# Shaping a minibinder to a bacterial PEGA domain

A binder for this site on a bacterial PEGA domain-containing protein must cover two kinds of chemistry at once. The target's strands and a short helix present nonpolar leucine, valine, phenylalanine and alanine side chains, bordered by arginines and other polar groups. The problem is to shield the nonpolar surface from water without stranding those polar groups.

Target sequence: MARLVRVETDPPGASVLLESGASIGKTPLRMDVASLPGGKIVLSRDGYRRLSVPTDALAAGPAFRVELQPLIGTVEAIQAIPWAKVYLGSRLLGETPLTAVRLPAGEQRLRFVNEPLGVDRVRVVVVRPGDNPKIIVPMTGSGRR

Starting binder, 74 residues: SEEEELRRLVRAIREMVRDQREEYKDADDEEDAPALVVLFEFGEDGEGFVVLSEEEVEEMSDDELLEALRRRLQ

Predicted structure:
């Protein structure tokens, strides 16, 4: 008896892996849960935590959708000269110097604000899962560096 | 039966959450751990989503989670 399910992830494009490690496609993917050789699949996308999904969860309805969780990178330190408030989006991370800053992996736009100096700068930082080197941002001069 | 299917689903949801947490336990910090959000579509006649966070799954008993799923499947 076929049990068709549409498997979706956010972000899309996650590999759908069998327990053997073999890929059967990328999300979004329609699949027959009854034909699966094992009791689970694994959803995998670079920069995101893997998720093992039991067939009972896949078979619960006509679709299964999950938000993948980014891996976490730790930035050794974030410093600014002379200092700055540091934002990720609307979230204030704190005032420099910050140490052991946990950020989602990937390209992150950090905003550095020093109101007394009238400086508001954005730096795009590529955060790797695991350890990342310190970041130093000058709040004076042309911003060339 | 419907009750049996729901209890299998509860077990599957807990397995998903536990498997991911176990795989990444050394990388997690309690205060900064990301939350798992799971969305399901149910029903043959219409579309319903069940949105469960990792915190909800961890804080609910099996009976509470089953009842939450049952309500959303009405």
């Amino acid at each position: 008896m076929a049990r068709l399910v549409r498997v979706e992830t956010d972000p899309p494009g996650a590999s759908v892996l069998l327990e053997s490690g073999a890929s059967i496609g990328k999300t979004p993917l329609r699949m027959d849960v009854a034909s699966l050789p094992g009791g689970k699949i694994v959803l995998s996308r670079d920069g995101y935590r893997r998720l093992s999904v039991p067939t009972d969860a896949l078979a619960a309805g006509p679709a299964f959708r999950v938000e993948l969780q980014p891996l976490i990178g730790t930035v050794e330190a974030i410093q600014a000269i002379p200092w700055a408030k540091v934002y990720l989006g609307s979230r204030l991370l704190g005032e420099t110097p910050l140490t052991a800053v946990r950020l989602p992996a990937g390209e992150q736009r950090l905003r550095f604000v020093n109101e007394p100096l009238g400086v508001d700068r954005v730096r795009v930082v590529v955060v790797r899962p695991g350890d990342n080197p310190k970041i130093i941002v000058p709040m004076t001069g042309s911003g060339r560096r | 039966s419907e009750e049996e299917e729901l209890r299998r689903l509860v077990r599957a949801i807990r397995e998903m959450v536990r498997d991911q947490r176990e795989e990444y336990k050394d990388a997690d910090d309690e205060e900064d751990a990301p939350a798992l959000v799971v969305l399901f579509e149910f029903g043959e006649d219409g579309e319903g989503f069940v949105v469960l966070s990792e915190e909800e799954v961890e804080e609910m008993s099996d009976d509470e989670l089953l009842e939450a799923l049952r309500r959303r499947l009405q």

The binder began with its first helix against target Pro54, Ala57 and their neighbors, its first strand alongside target Arg65, and the connecting loop near target Arg49 and Arg102. Every structure and binding effect here is a computational prediction, not an experimental measurement. Each design added mutations to the template, meaning the best binder so far, and was compared with it. Mutations always refer to the binder.

## Design 1: P34L + L39R

P34L + L39R left predicted affinity about the same, and the starting binder remained the template. In the loop, Leu34 rested against target Gln69, which proline had only grazed. On the strand, Arg39 brought a positive charge close to target Arg65 but kept leucine's backbone hydrogen bond to it. Such bonds do not involve the side chain, which may explain the tolerance.

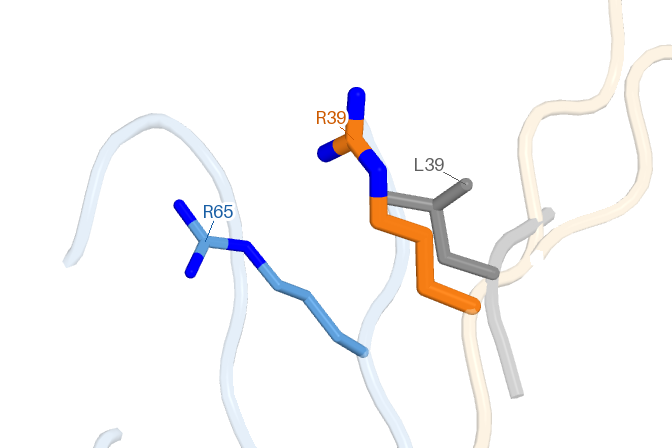
L39R beside target Arg65, with the old side chain gray, the new one orange and target residues blue. Only one of the repeated predictions is pictured each time, with dashes for its possible hydrogen bonds; the text follows the consensus of the predictions, so the two can differ.

## Design 2: Q20N

Q20N was predicted to weaken binding and was dropped. Gln20, on the first helix, had lain against target Arg49 and Leu51 and hydrogen-bonded to the backbone of Arg50. Asparagine offers the same amide on a chain one carbon shorter, so it may have lacked the reach, but the complex could not be modelled reliably enough to tell.

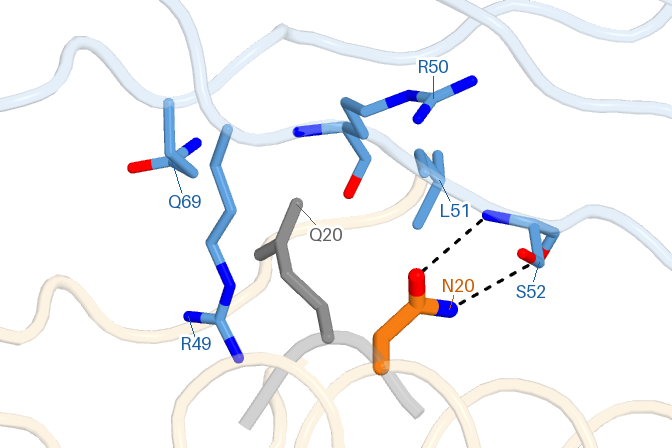
Q20N with target Arg49, Arg50, Leu51, Ser52 and Gln69.

## Design 3: Q20Y + L39Q

Q20Y + L39Q outperformed the template in silico and replaced it. Tyr20 still contacted target Arg49 and Leu51, exchanging the hydrogen bond to the Arg50 backbone for one to Arg49. An aromatic ring can cover both a leucine and the stem of an arginine while its hydroxyl serves a polar partner. Gln39 kept leucine's contacts with target Arg65, so tyrosine is the likelier contributor, although neither mutation was tested alone.

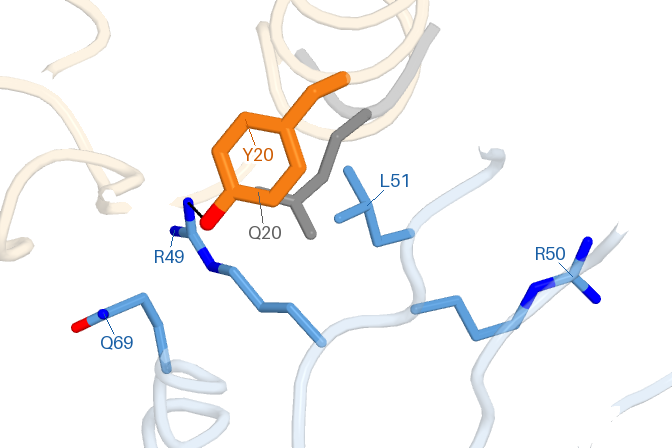
Q20Y with target Arg49, Arg50, Leu51 and Gln69.

## Design 4: E30L

Computed binding went up with E30L, which was carried forward. Glu30, in the loop, had made no lasting contact with the target. Leucine settled against target Ile72, Arg102, Leu103 and Pro104, and neighboring binder Asp29 gained a backbone hydrogen bond to Arg102. This largely nonpolar patch plausibly suits leucine better than a carboxylate, which is costly to remove from water. The substitution may also have helped by changing how the loop lies.

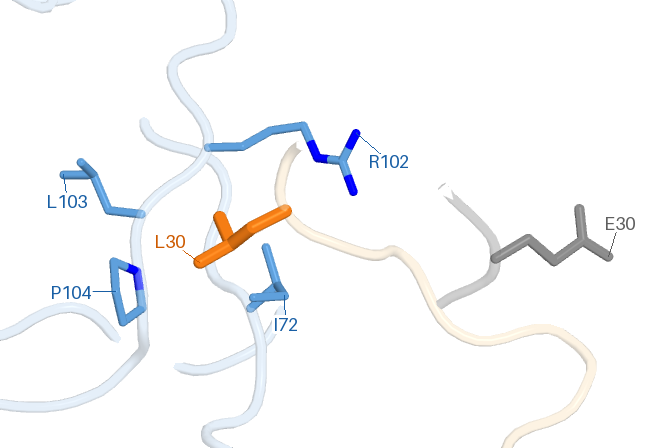
E30L with target Ile72, Arg102, Leu103 and Pro104, the old binder overlaid on the new pose.

## Design 5: Y24G + A27L

Y24G + A27L made little difference to predicted affinity and was not kept. Glycine gave up most of helical Tyr24's contact with target Arg49, along with its hydrogen bond to the Arg50 backbone. However, Leu27 in the loop now leaned on Arg49, and binder Glu23 gained a hydrogen bond to target Ser52. These gains may have offset the loss of the ring.

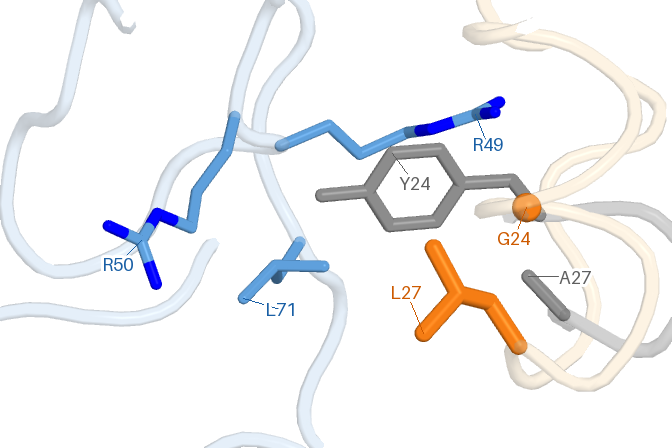
Y24G + A27L with target Arg49, Arg50 and Leu71.

## Design 6: Y24E + E41S

Y24E + E41S was predicted to weaken binding sharply, so the template stayed. Glu24 still touched target Arg49 but lost the hydrogen bond to the Arg50 backbone. On the strand, Ser41 preserved the backbone pairing with target Ala63 but, being short and neutral, could not replace glutamate's salt bridge to Arg6. Binder Asp29 also lost its links to target Arg49 and Arg102. With losses at both ends of the interface, neither mutation could be singled out.

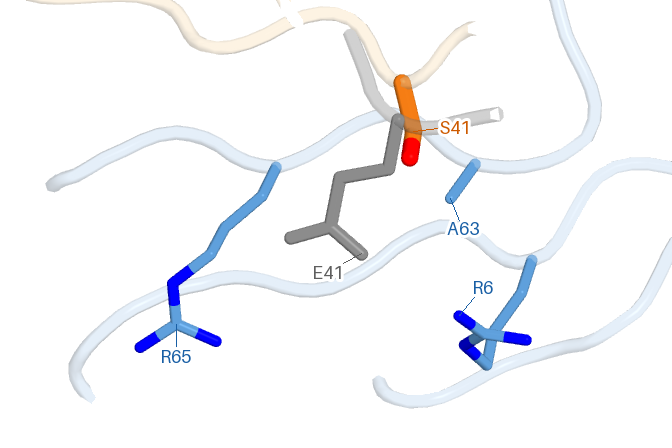
E41S with target Arg6, Ala63 and Arg65.

## Design 7: E5R + V38F

Predicted affinity was higher with E5R + V38F, and this design became the template. Helix position 5 had no stable target contact as either glutamate or arginine. On the strand, Phe38 met the same target residues as valine, Phe64 and Val66, and its larger ring probably covered them more fully. Binder Tyr20 and the Pro34 backbone also gained hydrogen bonds to target Gln69. The contacts point toward Phe38, though an effect of the charge reversal cannot be excluded.

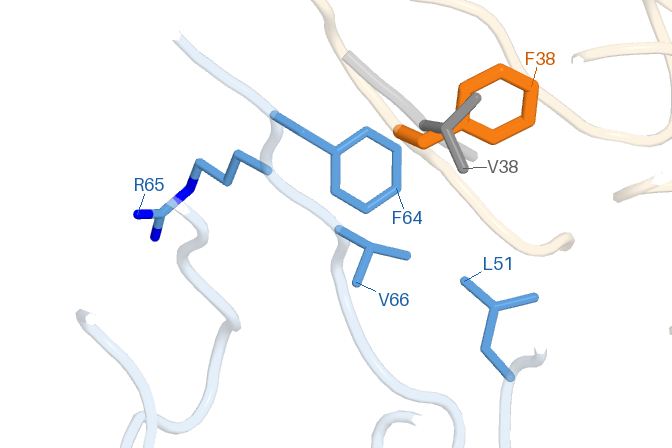
V38F with target Leu51, Phe64, Arg65 and Val66.

## Design 8: E41S + E54N

E41S + E54N underperformed by a wide margin in silico and was discarded. Position 54, on the binder's second helix, lost only a glancing contact with target Gln69. Ser41 again kept its backbone bond to target Ala63 and lost the salt bridge to Arg6, while binder Tyr20 lost its hold on target Arg49 and its hydrogen bond to Gln69. Two large drops sharing E41S suggest that the Arg6 salt bridge matters, although both included another mutation.

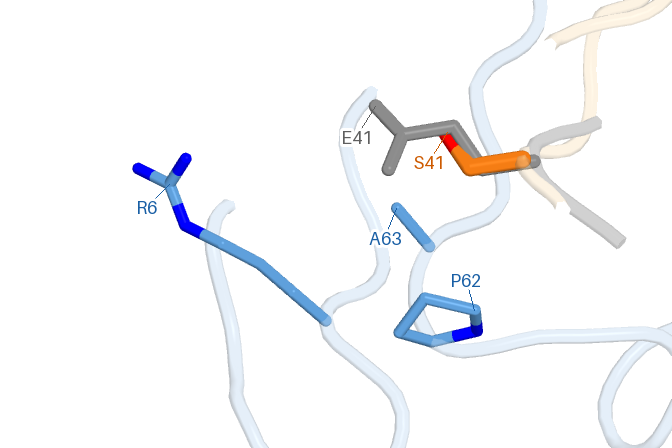
E41S with target Arg6, Pro62 and Ala63.

## Design 9: A27L + A33Q

With A27L + A33Q, computed binding held roughly steady and the template was unchanged. Both loop side chains grew, yet Leu27 only brushed target Arg49 and Leu71, and Gln33 only skimmed Arg49 and Pro70. Binder Tyr20 lost its hydrogen bond to Arg49. Added bulk probably achieves little when it buries so little surface.

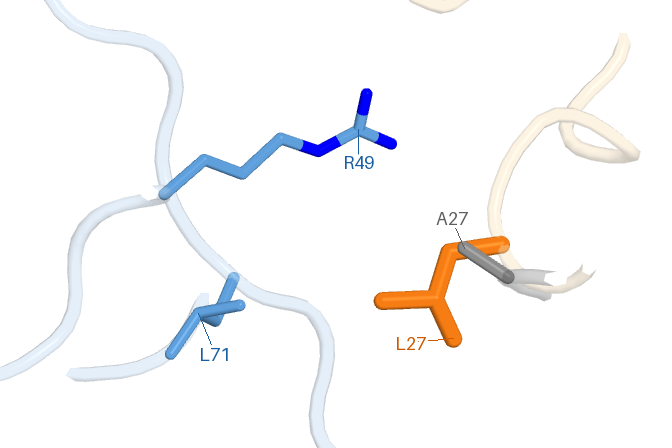
A27L with target Arg49 and Leu71.

## Design 10: A35P + V37K

A35P + V37K performed on par with the template in silico and was set aside. Pro35, in the loop, lost alanine's backbone hydrogen bond to target Gln69; proline has no backbone NH to donate. On the strand, Lys37 kept valine's backbone pairing and contact with target Glu67, but formed no salt bridge despite their opposite charges.

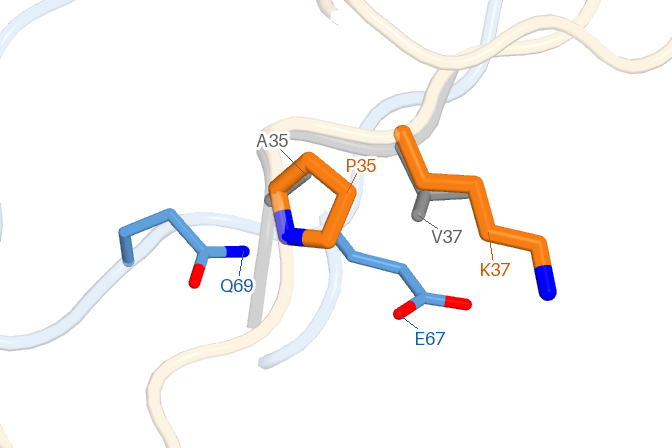
A35P + V37K with target Glu67 and Gln69.

## Design 11: A33Q

A33Q alone had no appreciable effect on predicted affinity and was not retained. Where alanine had made no persistent contact, glutamine reached from the loop to hydrogen-bond with the backbone of target Pro70. Meanwhile, binder Tyr20 lost its bond to target Arg49, and binder Leu36 shifted from target Leu51 toward Gln69. These changes may have cancelled, and a peripheral hydrogen bond often just replaces one made with water.

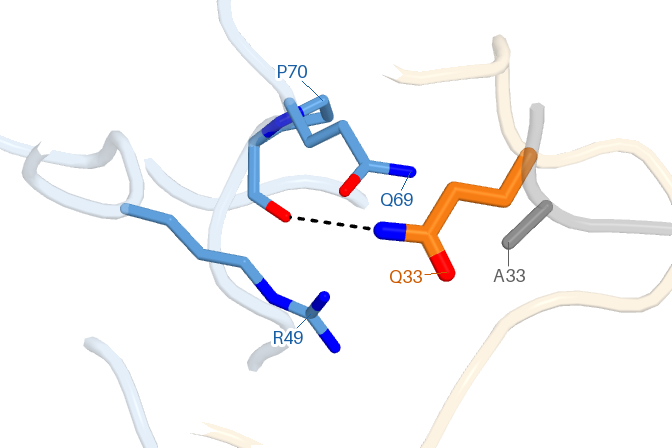
A33Q with target Arg49, Gln69 and Pro70.

## Design 12: L9Q + L30Y

Computed binding went down with L9Q + L30Y, and neither was kept. On the first helix, leucine had covered target Ala57 and Ala60, whereas polar Gln9 reached only Ala60. In the loop, Tyr30 touched target Ile72 and Pro104 but not Arg102 or Leu103. Binder Phe40 also lost contact with Ala57. Thinner nonpolar coverage is a reasonable explanation, though either mutation could be responsible.

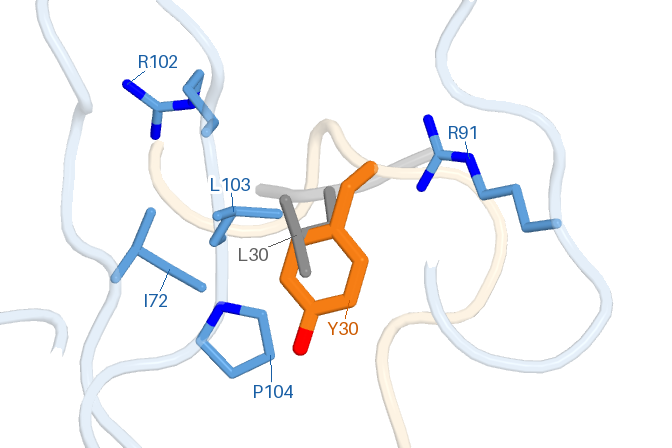
L30Y with target Ile72, Arg91, Arg102, Leu103 and Pro104.

## Design 13: A35Q + F38Y

A35Q + F38Y lowered predicted affinity, leaving the template in place. Gln35 lost the loop's backbone bond to target Gln69, a loss already tolerated in design 10. Tyr38 stayed against target Val66 but left Phe64, and binder Gly43 lost its backbone pairing with target Ala60. The added hydroxyl may have fitted poorly in these nonpolar surroundings and disturbed the strand, although it was not tested separately.

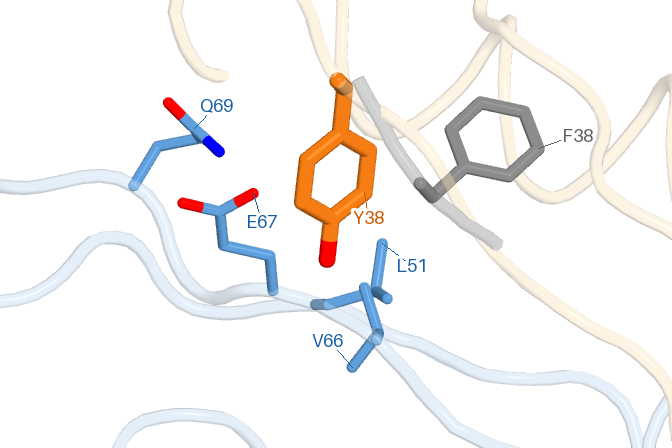
F38Y with target Leu51, Val66, Glu67 and Gln69, the old binder overlaid on the new pose.

## Design 14: A12Y + L30Q

A12Y + L30Q fell far below the template in silico and was abandoned. No dependable binding pose emerged, so only the old contacts offer clues. Ala12, on the first helix, had sat against target Pro54, Asp56 and Ala57, where a tyrosine may not fit. Gln30 also put a polar amide in place of the leucine that had covered the patch around target Leu103.

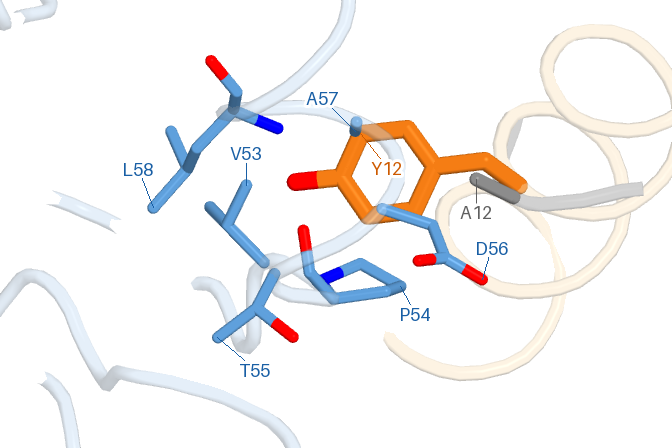
A12Y with target Val53, Pro54, Thr55, Asp56, Ala57 and Leu58, the variant overlaid on the earlier design's pose.

## Design 15: Y20W + L36F

Predicted affinity was much lower for Y20W + L36F, which was not carried forward. Trp20 contacted target Arg49, Leu51 and Gln69 but made neither of tyrosine's hydrogen bonds. Phe36, in the loop, kept target Leu51 and lost Val66, while binder Asp29 lost its backbone bond to target Arg102. Both enlarged side chains faced Leu51, so they may have crowded each other and displaced the loop.

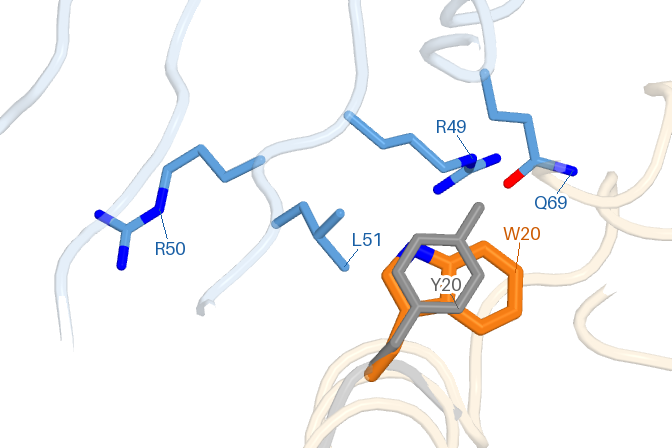
Y20W with target Arg49, Arg50, Leu51 and Gln69.

## Design 16: V37K

V37K by itself was predicted to leave binding essentially unchanged, and the template kept valine. As in design 10, lysine preserved the backbone pairing and contact with target Glu67 without forming a salt bridge. This strand position seems to contribute mainly through its backbone.

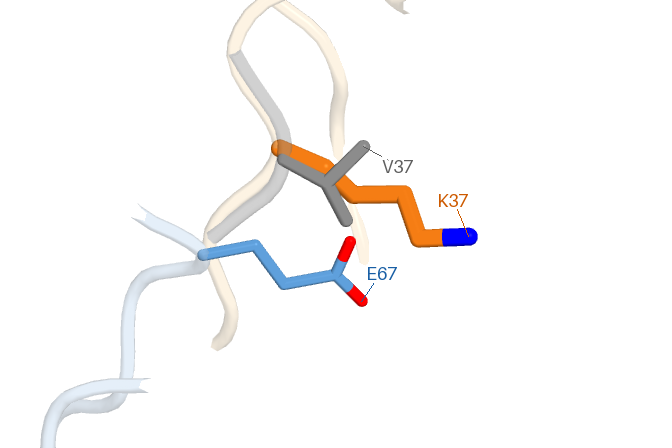
V37K beside target Glu67.

## Design 17: Y24H + F42E

Y24H + F42E underperformed in silico and was dropped. His24 reproduced tyrosine's contact with target Arg49 and its hydrogen bond to the Arg50 backbone. At the end of the strand, Glu42 gave up phenylalanine's contact with target Ala60 and only grazed Pro62, while binder Gly43 lost its backbone bond to Ala60. A charge at this nonpolar contact is the likelier cause, though it was not isolated.

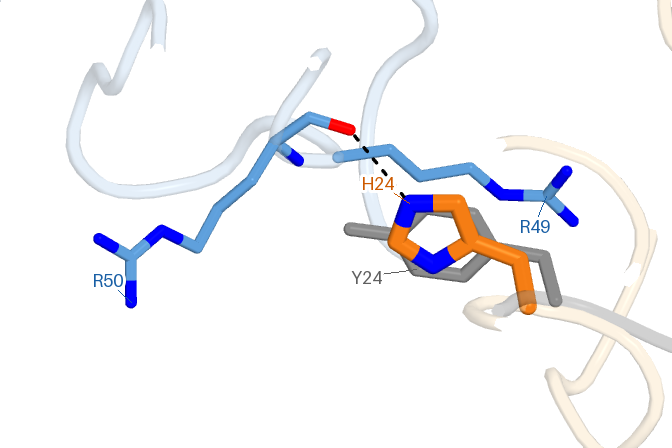
Y24H with target Arg49 and Arg50.

## Design 18: Y20D + F40N

Computed binding went down steeply with Y20D + F40N, so neither mutation was adopted. Asp20 formed a salt bridge with target Arg49 and still touched Leu51, but binder Asp29 lost its own bridge to that arginine. On the strand, small, polar Asn40 lost phenylalanine's contacts with target Ala57 and Phe64. The new charge pair apparently could not make up for removing two aromatic rings.

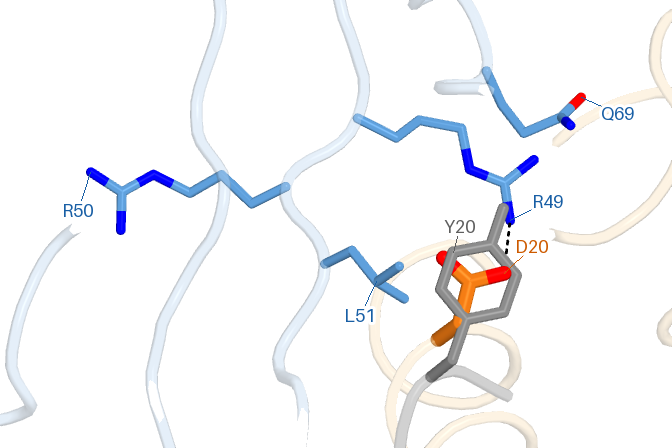
Y20D with target Arg49, Arg50, Leu51 and Gln69.

## Design 19: L30P + F42L

L30P + F42L gave about the same predicted affinity as the template, which was retained. Pro30 made none of leucine's contacts with the target, and Leu42 only brushed target Ala60 and Gly61. Binder Asp19 gained a salt bridge to target Lys40, but the contacts do not readily explain why the losses cost so little. Proline might favor a useful loop shape, so the benefit of E30L need not have come from packing alone.

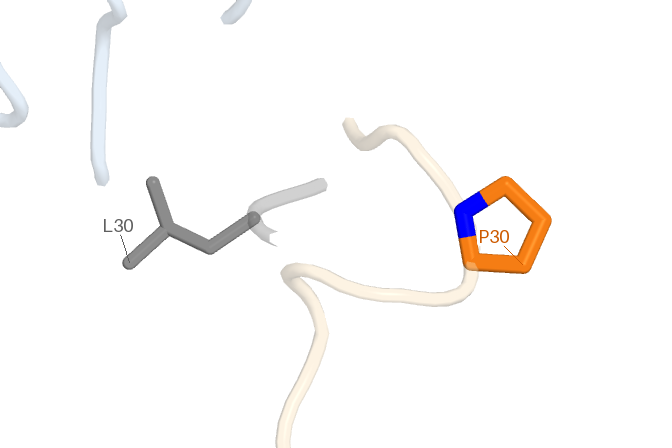
L30P, with the old binder overlaid on the new pose and no target residue near enough to draw.

## The best design

Design 7 was the best overall, carrying E5R + Q20Y + E30L + V38F + L39Q. It was predicted to bind far more strongly than the starting binder, with a confidently modelled interface.

Final binder: SEEERLRRLVRAIREMVRDYREEYKDADDLEDAPALVFQFEFGEDGEGFVVLSEEEVEEMSDDELLEALRRRLQ

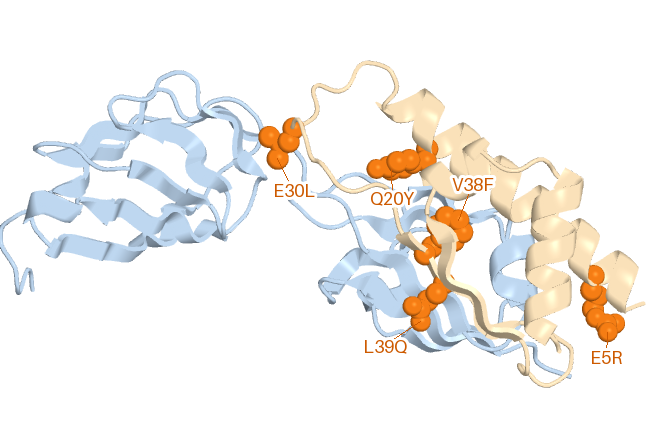
The final complex, with the target pale blue, the binder pale orange and side chains that differ from the start as orange spheres.

## What this target wants

The predictions favor nonpolar coverage of the target's central surface: binder Phe38 against target Phe64 and Val66, Phe40 against Ala57 and Phe64, and Leu9 against Ala57 and Ala60. Binder Met16 and Leu36 complete this layer, and a small residue at position 12 appears to let the helix sit close. Beside it, the strand pairs with the target backbone, tolerating different side chains at positions 37 and 39.

At the polar border, the predictions favor binder Tyr20 against target Arg49 and Leu51, and Glu41 paired with target Arg6. Leucine at binder position 30 suits the patch around target Ile72 and Leu103, although a design with proline there did about as well.

The changes to avoid are polar substitutions at binder positions 9, 30, 38, 40 and 42, extra bulk at 12 or 36, loss of the acid at 41, and a short polar residue or tryptophan at 20. Most of these were tested in pairs, so the individual assignments remain inferences. Extra peripheral contacts from positions 27 and 33 brought no predicted gain.